# Antibody Fv design against an Nbr1 FW domain-containing protein

The target was an Nbr1 FW domain-containing protein from Chloroflexota.

Target sequence: MRPWWWICLTCLLGAGLLAACAPSKSTSVVFVPPTAARSATEATPSASMPPPPRASATPQCTPQLRYLEDLSIPDGSIVQPGETLDKRWAVENAGNCNWDASYSLRLIAGPALGAPESMPLYPARAGTQAVIRILFTAPQANGIYRSAWQAFDPRGVPFGDPIFIEIQVGGP

Starting Fv, numbered sequentially along each chain: VH: EVQLVQSGGDLVQPGGSLRLSCAVSGFTFSKDDMTWVRQAPGRGLEWVSLIDTNGNTDYADSVKGRFTISRDNSKNTLYLQMNSLRVEDTAVYYCARIVQLAISTLVLDYWGQGTLVTVSS VL: DIQMTQSPSALSASVGDRVTITCQASQDIITSLNWYQQKPGKAPKLLIYDASKLYTGVPSRFSGGGSGTDFTFTISSLQPEDIATYYCHQAVDEPFTFGQGTKVELK

Backbone model:
């Protein structure tokens, strides 16, 4: 079966605007978060602008995740419709950031297979190894499915190696 | 032989300060993360602080802002500076080494003998 | 924070009895759970790591099991030298936390 990146390319070709997808040269516009503007005094015709959002702290560290191995459910495993799948990966926190609850693991390609599309990243101190675990539910329809995931830092920037599950629902 | 030899325990008044030391031998101190764990009399174990090999530090909320963990790799010595001491800081303080023995599993494999800190008027 | 809850807080058993202690984590920690033994006046001593792996030099009568949030520690045949307080422990996420301890005494 073809990887899901092929499916994404097909969708883009259907839209007919291939060049618009790749390089983006955004003119910087200062974004002011609406939370500061939600005070009850917002109805006051203020002569002062709300303060610009503090620049989110530049990361004091560089996050990195290195894939090591699958610990369960080898690629191409044959599973039954509706089966619960306990997928585990061994990874390394190869950067110098400690992973905490502000980090996330997010779906980047393919179906979610019954999992939340975003979840907290498993905590790990820089330089240590960790197990990432997602409980999936196999779809009811027979076929080959691949679900790909990546870590995101507190600013929503992806980092590290992608990880994935690949299954075949139903017998050959 | 691995040894973690602790010193610096004392009786101090509330608001006082004390520095604990943990002198290490028998392993390469500069390559291992270190931690402090305390145990109030008749109570369980409580993690206090850690310091990694890069000098990054973390603290339990109960001591944050009052305690400072540090290391001197040239002296193979771990320190805990305790300021603004409170009666509830009374405990035996242990230093320990942190190592990873399995994927996702950090352990405290070597411990010091413990030193008593008593905070009392 | 990950809270660790041990049960029971204390128990009495005879030499040769099977002793079981449970530990529950407030979050899924997979198998990243350790067990320590502490005798009065001594530092804790690592017995079991990664839920079920015996640390070097630890007698085989000690064992551990479980995963996720529910863990067990077992002494298959209690010996007089096993009288101690036992602690479960996680170092997955800070603050690293211990269970409240289980004191094991002879009847």
């Amino acid at each position: 079966m073809r990887p899901w990146w092929w499916i994404c390319l097909t969708c883009l070709l259907g839209a007919g605007l291939l060049a618009a997808c790749a390089p983006s040269k955004s003119t910087s516009v200062v974004f002011v978060p609406p939370t500061a503007a939600r005070s009850a005094t917002e109805a006051t015709p203020s002569a002062s602008m709300p303060p610009p959002p503090r620049a989110s702290a530049t990361p004091q560290c560089t996050p990195q995740l290195r894939y090591l191995e699958d610990l369960s459910i080898p690629d191409g495993s044959i599973v039954q419709p509706g089966e619960t799948l306990d997928k585990r990966w061994a990874v390394e926190n190869a950067g110098n950031c400690n992973w905490d609850a502000s980090y996330s693991l997010r779906l980047i390609a393919g179906p979610a297979l019954g999992a939340p599309e975003s979840m907290p990243l498993y905590p790990a101190r820089a330089g240590t190894q960790a197990v990432i675990r997602i409980l999936f539910t196999a779809p009811q329809a027979n076929g080959i499915y691949r679900s790909a995931w990546q870590a995101f830092d507190p600013r929503g920037v992806p980092f590290g190696d992608p990880i994935f599950i690949e299954i075949q629902v139903g017998g050959p | 032989e691995v040894q973690l030899v602790q010193s610096g325990g004392d009786l101090v008044q509330p608001g006082g300060s004390l520095r604990l030391s943990c002198a290490v031998s028998g392993f390469t101190f500069s390559k291992d993360d270190m931690t402090w764990v305390r145990q109030a009399p008749g109570r369980g174990l409580e993690w206090v602080s850690l310091i990694d090999t890069n000098g990054n530090t973390d603290y339990a909320d109960s001591v944050k802002g009052r305690f400072t963990i540090s290391r001197d790799n040239s002296k193979n010595t771990l320190y805990l500076q305790m300021n603004s001491l409170r009666v509830e800081d009374t405990a035996v303080y242990y230093c320990a080494r942190i190592v990873q023995l399995a994927i996702s599993t950090l352990v405290l494999d070597y411990w010091g003998q413990g030193t008593l800190v008593t905070v009392s008027s | 924070d990950i809270q660790m809850t041990q049960s029971p807080s204390a128990l009495s058993a005879s030499v040769g009895d099977r002793v079981t202690i449970t530990c529950q984590a407030s979050q899924d920690i997979i198998t990243s759970l350790n067990w320590y033994q502490q005798k009065p006046g001594k530092a804790p001593k690592l017995l079991i790591y990664d839920a079920s792996k015996l640390y070097t030099g630890v007698p085989s009568r000690f064992s551990g099991g479980g995963s996720g949030t529910d863990f067990t520690f077992t002494i298959s045949s209690l010996q007089p030298e096993d009288i101690a307080t036992y602690y479960c422990h996680q170092a997955v996420d800070e603050p690293f936390t211990f269970g409240q301890g289980t004191k094991v005494e002879l009847k």

All structures and outcomes here were computed from predictions of the binding interface, and none was measured.

## CDR-H3 beside the target strand

The first candidate, VH S104→G, was superior to the starting design by the score. The serine, in CDR-H3, had packed against target A130 while its backbone formed a hydrogen bond with the backbone of target Q129. Glycine gave up the packing but kept the bond, and the binder shifted on the target. Having no side chain may have let the loop settle more comfortably against this strand. The candidate became the working design.

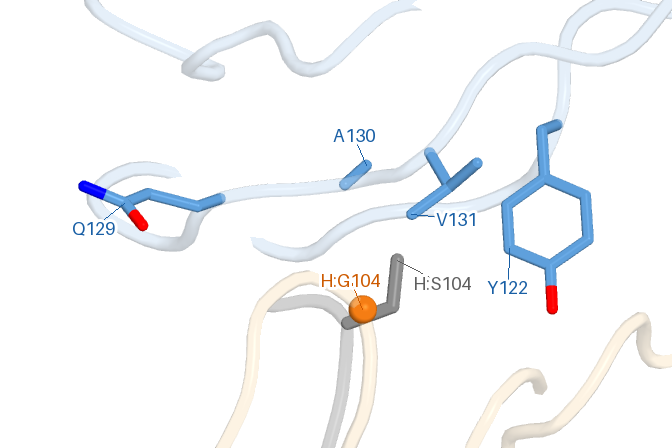
VH S104→G beside target Y122, Q129, A130 and V131, with the old side chain in gray, the new one in orange and the target's residues in blue. Throughout, dashed lines are the polar contacts of just the one model drawn; some don't hold up in repeat predictions, and the text doesn't count them.

VH I98→L left predicted binding about where it was. Neither isoleucine nor leucine at this position near the start of CDR-H3 held a steady contact with the target. The pose moved, but exchanging two similar hydrophobic side chains brought no evident benefit, and I98 was retained.

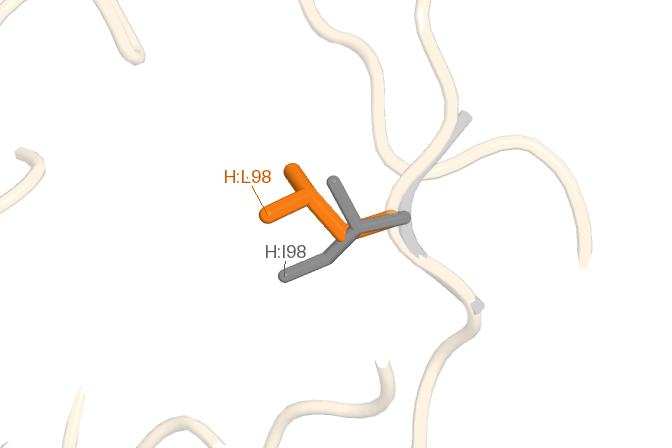
VH I98→L, with the old binder laid onto the new pose and no target residue near enough to draw.

## Target R133 and the loop from Y122 to R125

With VL D28→E, the model judged the Fv about as likely to bind as the working design. The aspartate in CDR-L1 had formed a salt bridge with target R133, and glutamate formed one too. Two flexible, oppositely charged side chains could apparently absorb an extra methylene group. The working design stayed as it was.

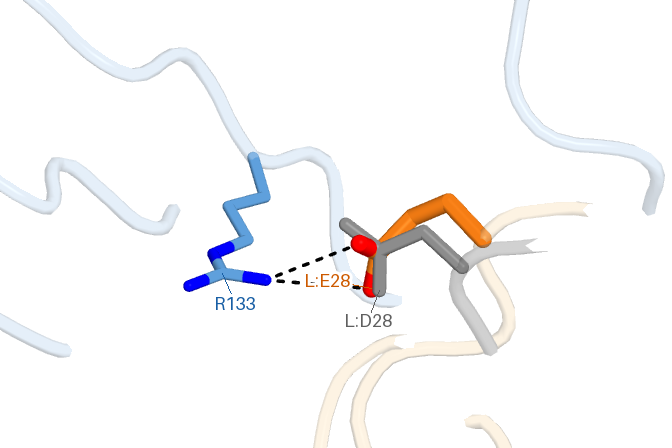
VL D28→E next to target R133.

VH L50→F + VL D93→L gave weaker predicted binding. In CDR-H2, the phenylalanine lay against target R125 as the leucine had, and in CDR-L3 the new leucine took over the aspartate's packing on target P123. The binder shifted, however, and VL I30 lost its contact with target R133. The more hydrophobic pair had thus reached no new partners and cost a contact elsewhere. The effect could not be assigned to either mutation, and both were dropped.

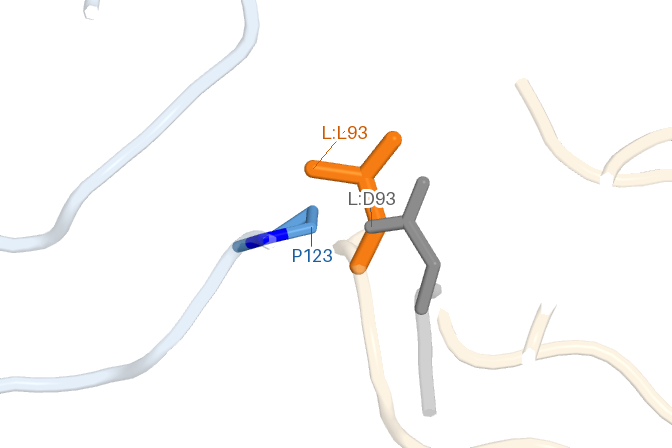
VL D93→L next to target P123.

VL V92→N was far inferior by the score. The valine in CDR-L3 had rested on both Y122 and P123 of the target loop. Asparagine still packed on Y122 and added a hydrogen bond to it, but no longer packed on P123. A tyrosine ring beside a proline offers a largely nonpolar surface, and the new bond probably could not repay the loss of hydrophobic cover there. V92 stayed.

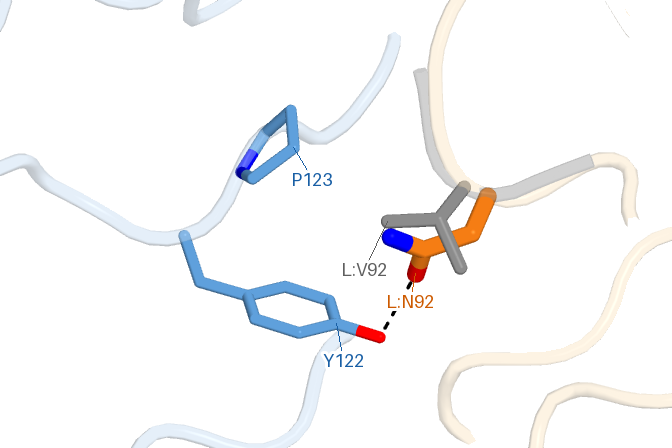
VL V92→N with target Y122 and P123.

The model rated VH D52→Y much less likely to bind, and it was discarded. In the working design, this CDR-H2 aspartate formed a salt bridge with target R125. The tyrosine candidate could not be placed on the target with confidence, so it offered no reliable contacts to compare. The mutation both removed a negative charge and put a large ring near the arginine, and either change could have disturbed the site.

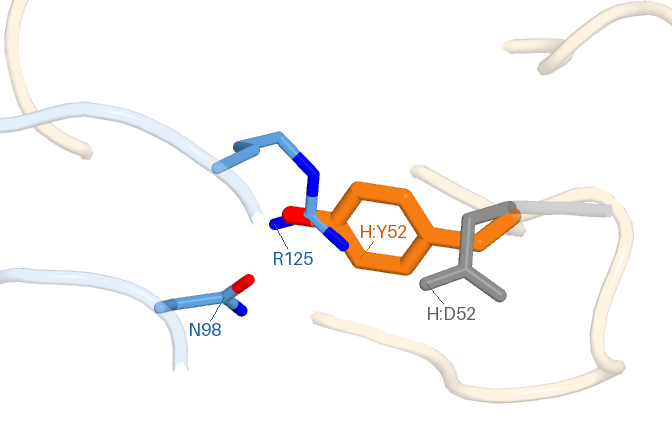
VH D52→Y near target N98 and R125, with the candidate laid onto the earlier design's pose.

Predicted binding also weakened with VH D33→N. The CDR-H1 aspartate had only grazed target R125, and asparagine made no lasting contact with the target. The two side chains are nearly the same size, which pointed to charge as the cause: a carboxylate can attract an arginine even without close contact. The aspartate was kept.

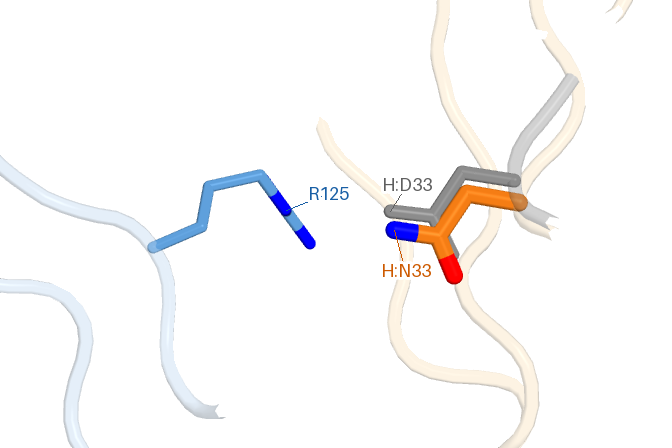
VH D33→N near target R125.

VL V92→T made the Fv less likely to bind, by the model. Threonine has nearly the shape of valine, with a hydroxyl in place of one methyl group. Even so, the pose changed, and the residue left target Y122 and P123 to pack on target V32 and P33, distant in the sequence. Both polar replacements at VL 92 had now fared worse than valine, suggesting that the Y122 and P123 surface preferred a nonpolar partner. The mutation was not carried forward.

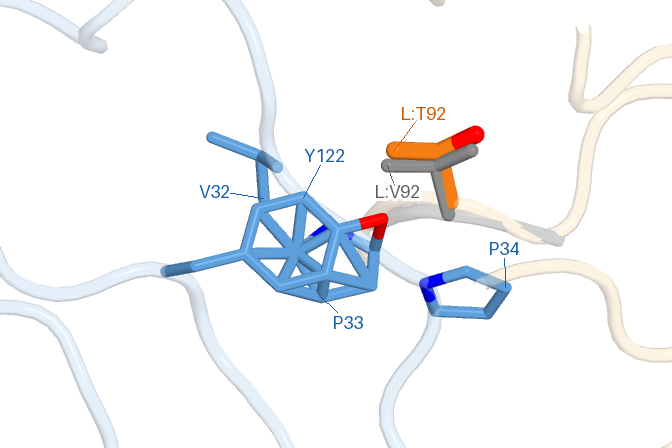
VL V92→T with target V32, P33, P34 and Y122, the old binder laid onto the new pose.

The candidate VH L106→E + VL D28→E had stronger predicted binding than the working design. In CDR-H3, the leucine had made only slight contact with target T128, whereas the glutamate formed a salt bridge with target R125. The acidic residues around that arginine changed roles: VH D33 gained a salt bridge to it, while VH D52, VH D58 and VL E94 lost theirs. In CDR-L1, the salt bridge from VL 28 to target R133 gave way to faint contacts with target Y122 and R133.

VL D28→E alone had made little difference, so VH L106→E was the likelier source of the gain, although it was never tried by itself. R125 ended up with fewer salt bridges, which suggested that their placement mattered more than their number. Both mutations entered the working design.

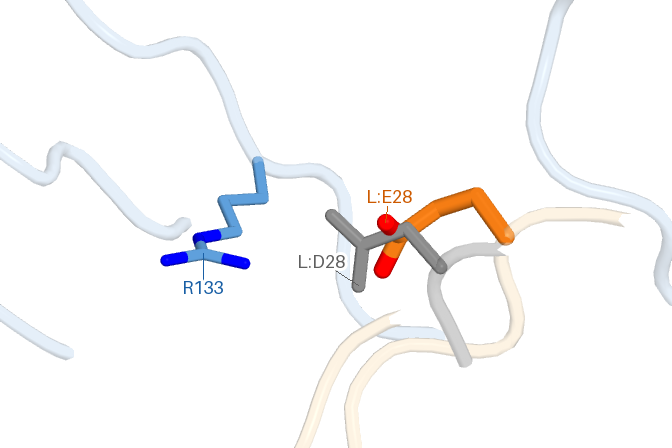
VL D28→E near target R133.

## The patch around target Y122 and V131

By the score, VH D58→L + VL I30→T was inferior to the new working design. The CDR-H2 aspartate had been at the fringe of target N98, and leucine only brushed target N98 and R125. In CDR-L1, the isoleucine had spanned target Y122, V131 and R133. The smaller threonine packed on Y122 and hydrogen-bonded to it, but lost the other two residues, and the pose shifted. Reduced cover of this patch was a plausible cause, but so was the removal of an acid near R125. Neither mutation was kept.

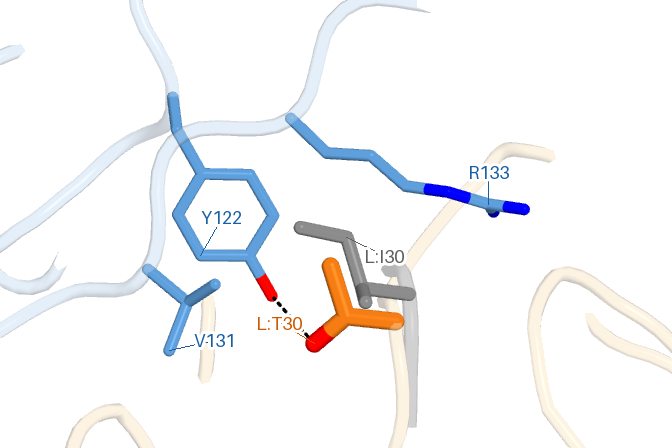
VL I30→T with target Y122, V131 and R133.

VL I30→L was more likely to bind, by the model, and became the working design. Leucine packed on the same three target residues as isoleucine, Y122, V131 and R133, so the contacts alone did not explain the gain. Leucine branches one carbon farther from the backbone, and that shape may have fitted better among the aromatic ring, the valine and the aliphatic stem of the arginine.

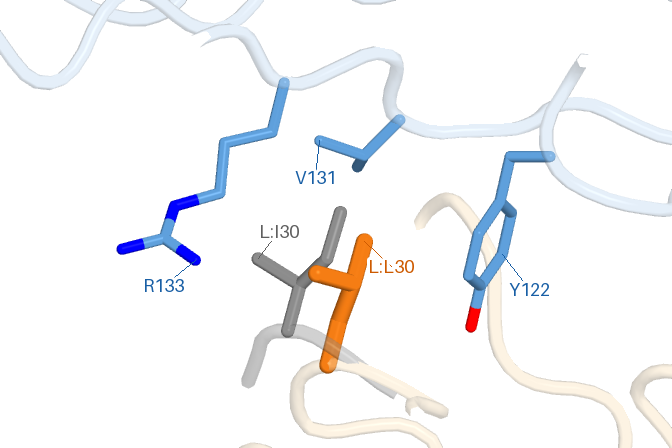
VL I30→L with target Y122, V131 and R133.

## CDR-H3 along target Q129

Predicted binding was far weaker with VH I103→N. The isoleucine had lain across target A90, Q129, A130 and V131, all in strands, and with asparagine the model found no dependable arrangement of the complex. This mostly nonpolar surface probably needed a hydrophobic side chain, since an amide is costly to bury without hydrogen-bonding partners. I103 remained in place.

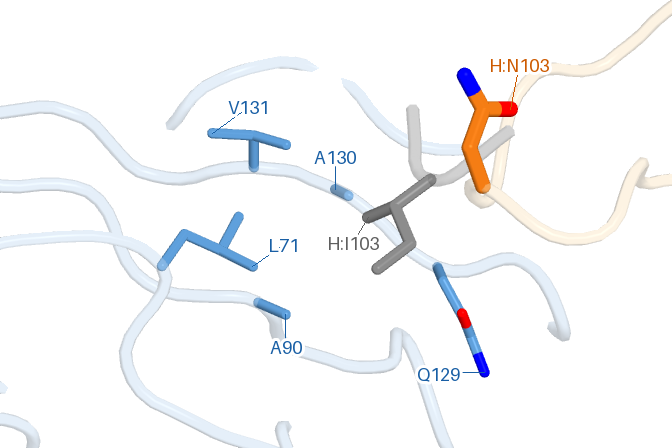
VH I103→N with target L71, A90, Q129, A130 and V131, the candidate laid onto the earlier design's pose.

VH G104→V + VL E28→L proved greatly inferior by the score and was set aside. The glycine had supplied the backbone hydrogen bond to target Q129, while the glutamate had made only marginal contact with target Y122. The candidate yielded no trustworthy pose. A branched valine might have crowded the strand where serine had fitted and glycine had done better, but the loss of the VL charge could also have contributed.

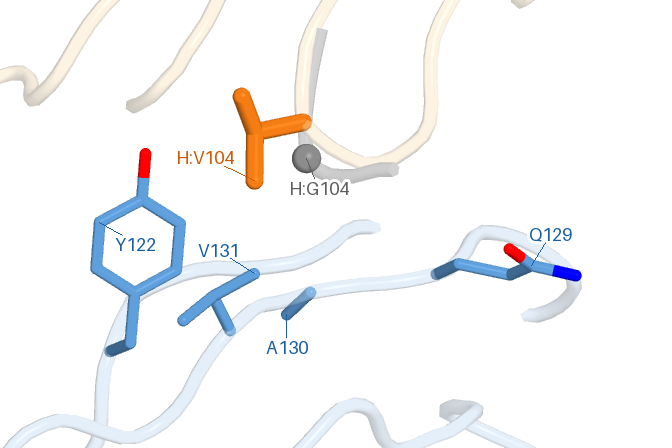
VH G104→V beside target Y122, Q129, A130 and V131.

Shortening a CDR-H3 side chain with VH Q100→N made binding less likely, by the model. Glutamine had packed on target T128 and Q129 and formed a hydrogen bond to the Q129 backbone. Asparagine kept only a glancing contact with Q129. It carries the same amide on a chain one carbon shorter, so the loss was most likely a matter of reach. Q100 was retained.

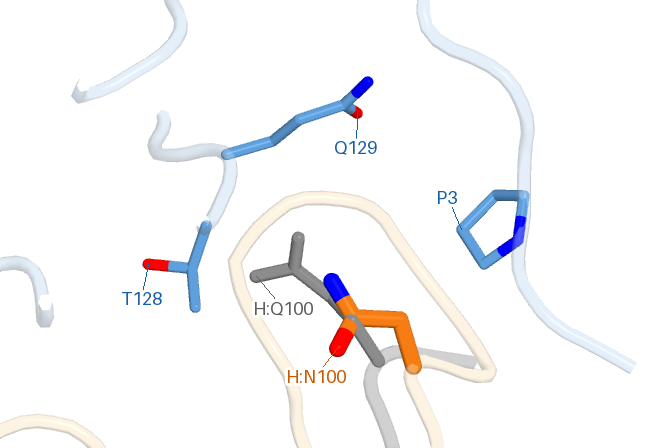
VH Q100→N with target P3, T128 and Q129.

## CDR-H2 and CDR-L1

VH Y59→Q was roughly level with the working design by the score. Neither side chain at this CDR-H2 position engaged the target consistently, which probably explained why losing an aromatic ring mattered so little even though the pose shifted. The working design kept its tyrosine.

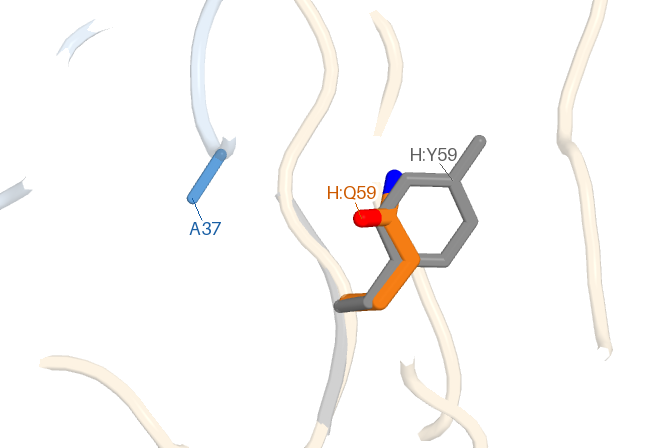
VH Y59→Q near target A37, with the old binder laid onto the new pose.

VL I29→S led to much weaker predicted binding and was rejected. The isoleucine had engaged target Y122 through a backbone hydrogen bond, and serine had no steady target contact. The binder moved, and VL L30 came away from target Y122 and V131, while VL T31 picked up packing and a hydrogen bond with Y122. A hydrophobic residue at this point in CDR-L1 commonly anchors the loop to its own domain. Serine may have loosened that anchor and displaced the neighboring contacts.

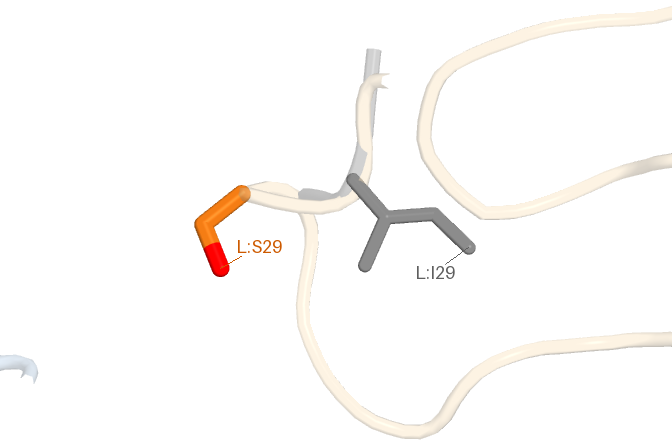
VL I29→S, with the old binder laid onto the new pose and no target residue within drawing range.

## The resulting Fv

The best design carried VH S104→G + VH L106→E + VL D28→E + VL I30→L. Its predicted binding was far stronger than that of the starting Fv, and its interface was modelled with confidence.

Final sequences: VH: EVQLVQSGGDLVQPGGSLRLSCAVSGFTFSKDDMTWVRQAPGRGLEWVSLIDTNGNTDYADSVKGRFTISRDNSKNTLYLQMNSLRVEDTAVYYCARIVQLAIGTEVLDYWGQGTLVTVSS VL: DIQMTQSPSALSASVGDRVTITCQASQEILTSLNWYQQKPGKAPKLLIYDASKLYTGVPSRFSGGGSGTDFTFTISSLQPEDIATYYCHQAVDEPFTFGQGTKVELK

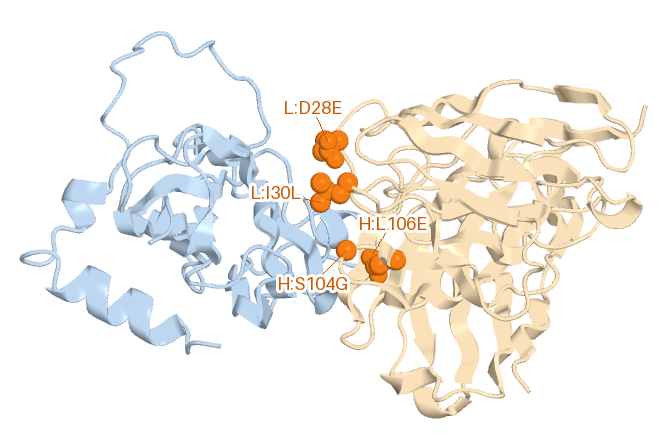
The whole final complex, with the target in pale blue, the binder in pale orange and the side chains that differ from the start as orange spheres.

## What the target wanted from a binder

Along the target strand from T128 to V131, the predictions favored a close-fitting CDR-H3. That meant a glutamine at VH 100 long enough to reach the Q129 backbone, a hydrophobic isoleucine at VH 103, and a glycine at VH 104 bonding backbone to backbone.

Around target Y122, P123 and V131, they favored aliphatic residues: leucine at VL 30, valine at VL 92, and isoleucine at VL 29, probably to hold the loop in shape. At target R125, they favored well-placed acids. VH D33 and VH E106 formed the final salt bridges, with VH L50 packed alongside and VH D58 hydrogen-bonded to nearby target N98.

The changes to avoid, by these predictions, were polar replacements for the aliphatic residues, even when they added a hydrogen bond, along with a shorter side chain at VH 100, loss of the charge at VH 33, tyrosine at VH 52 and possibly bulk at VH 104.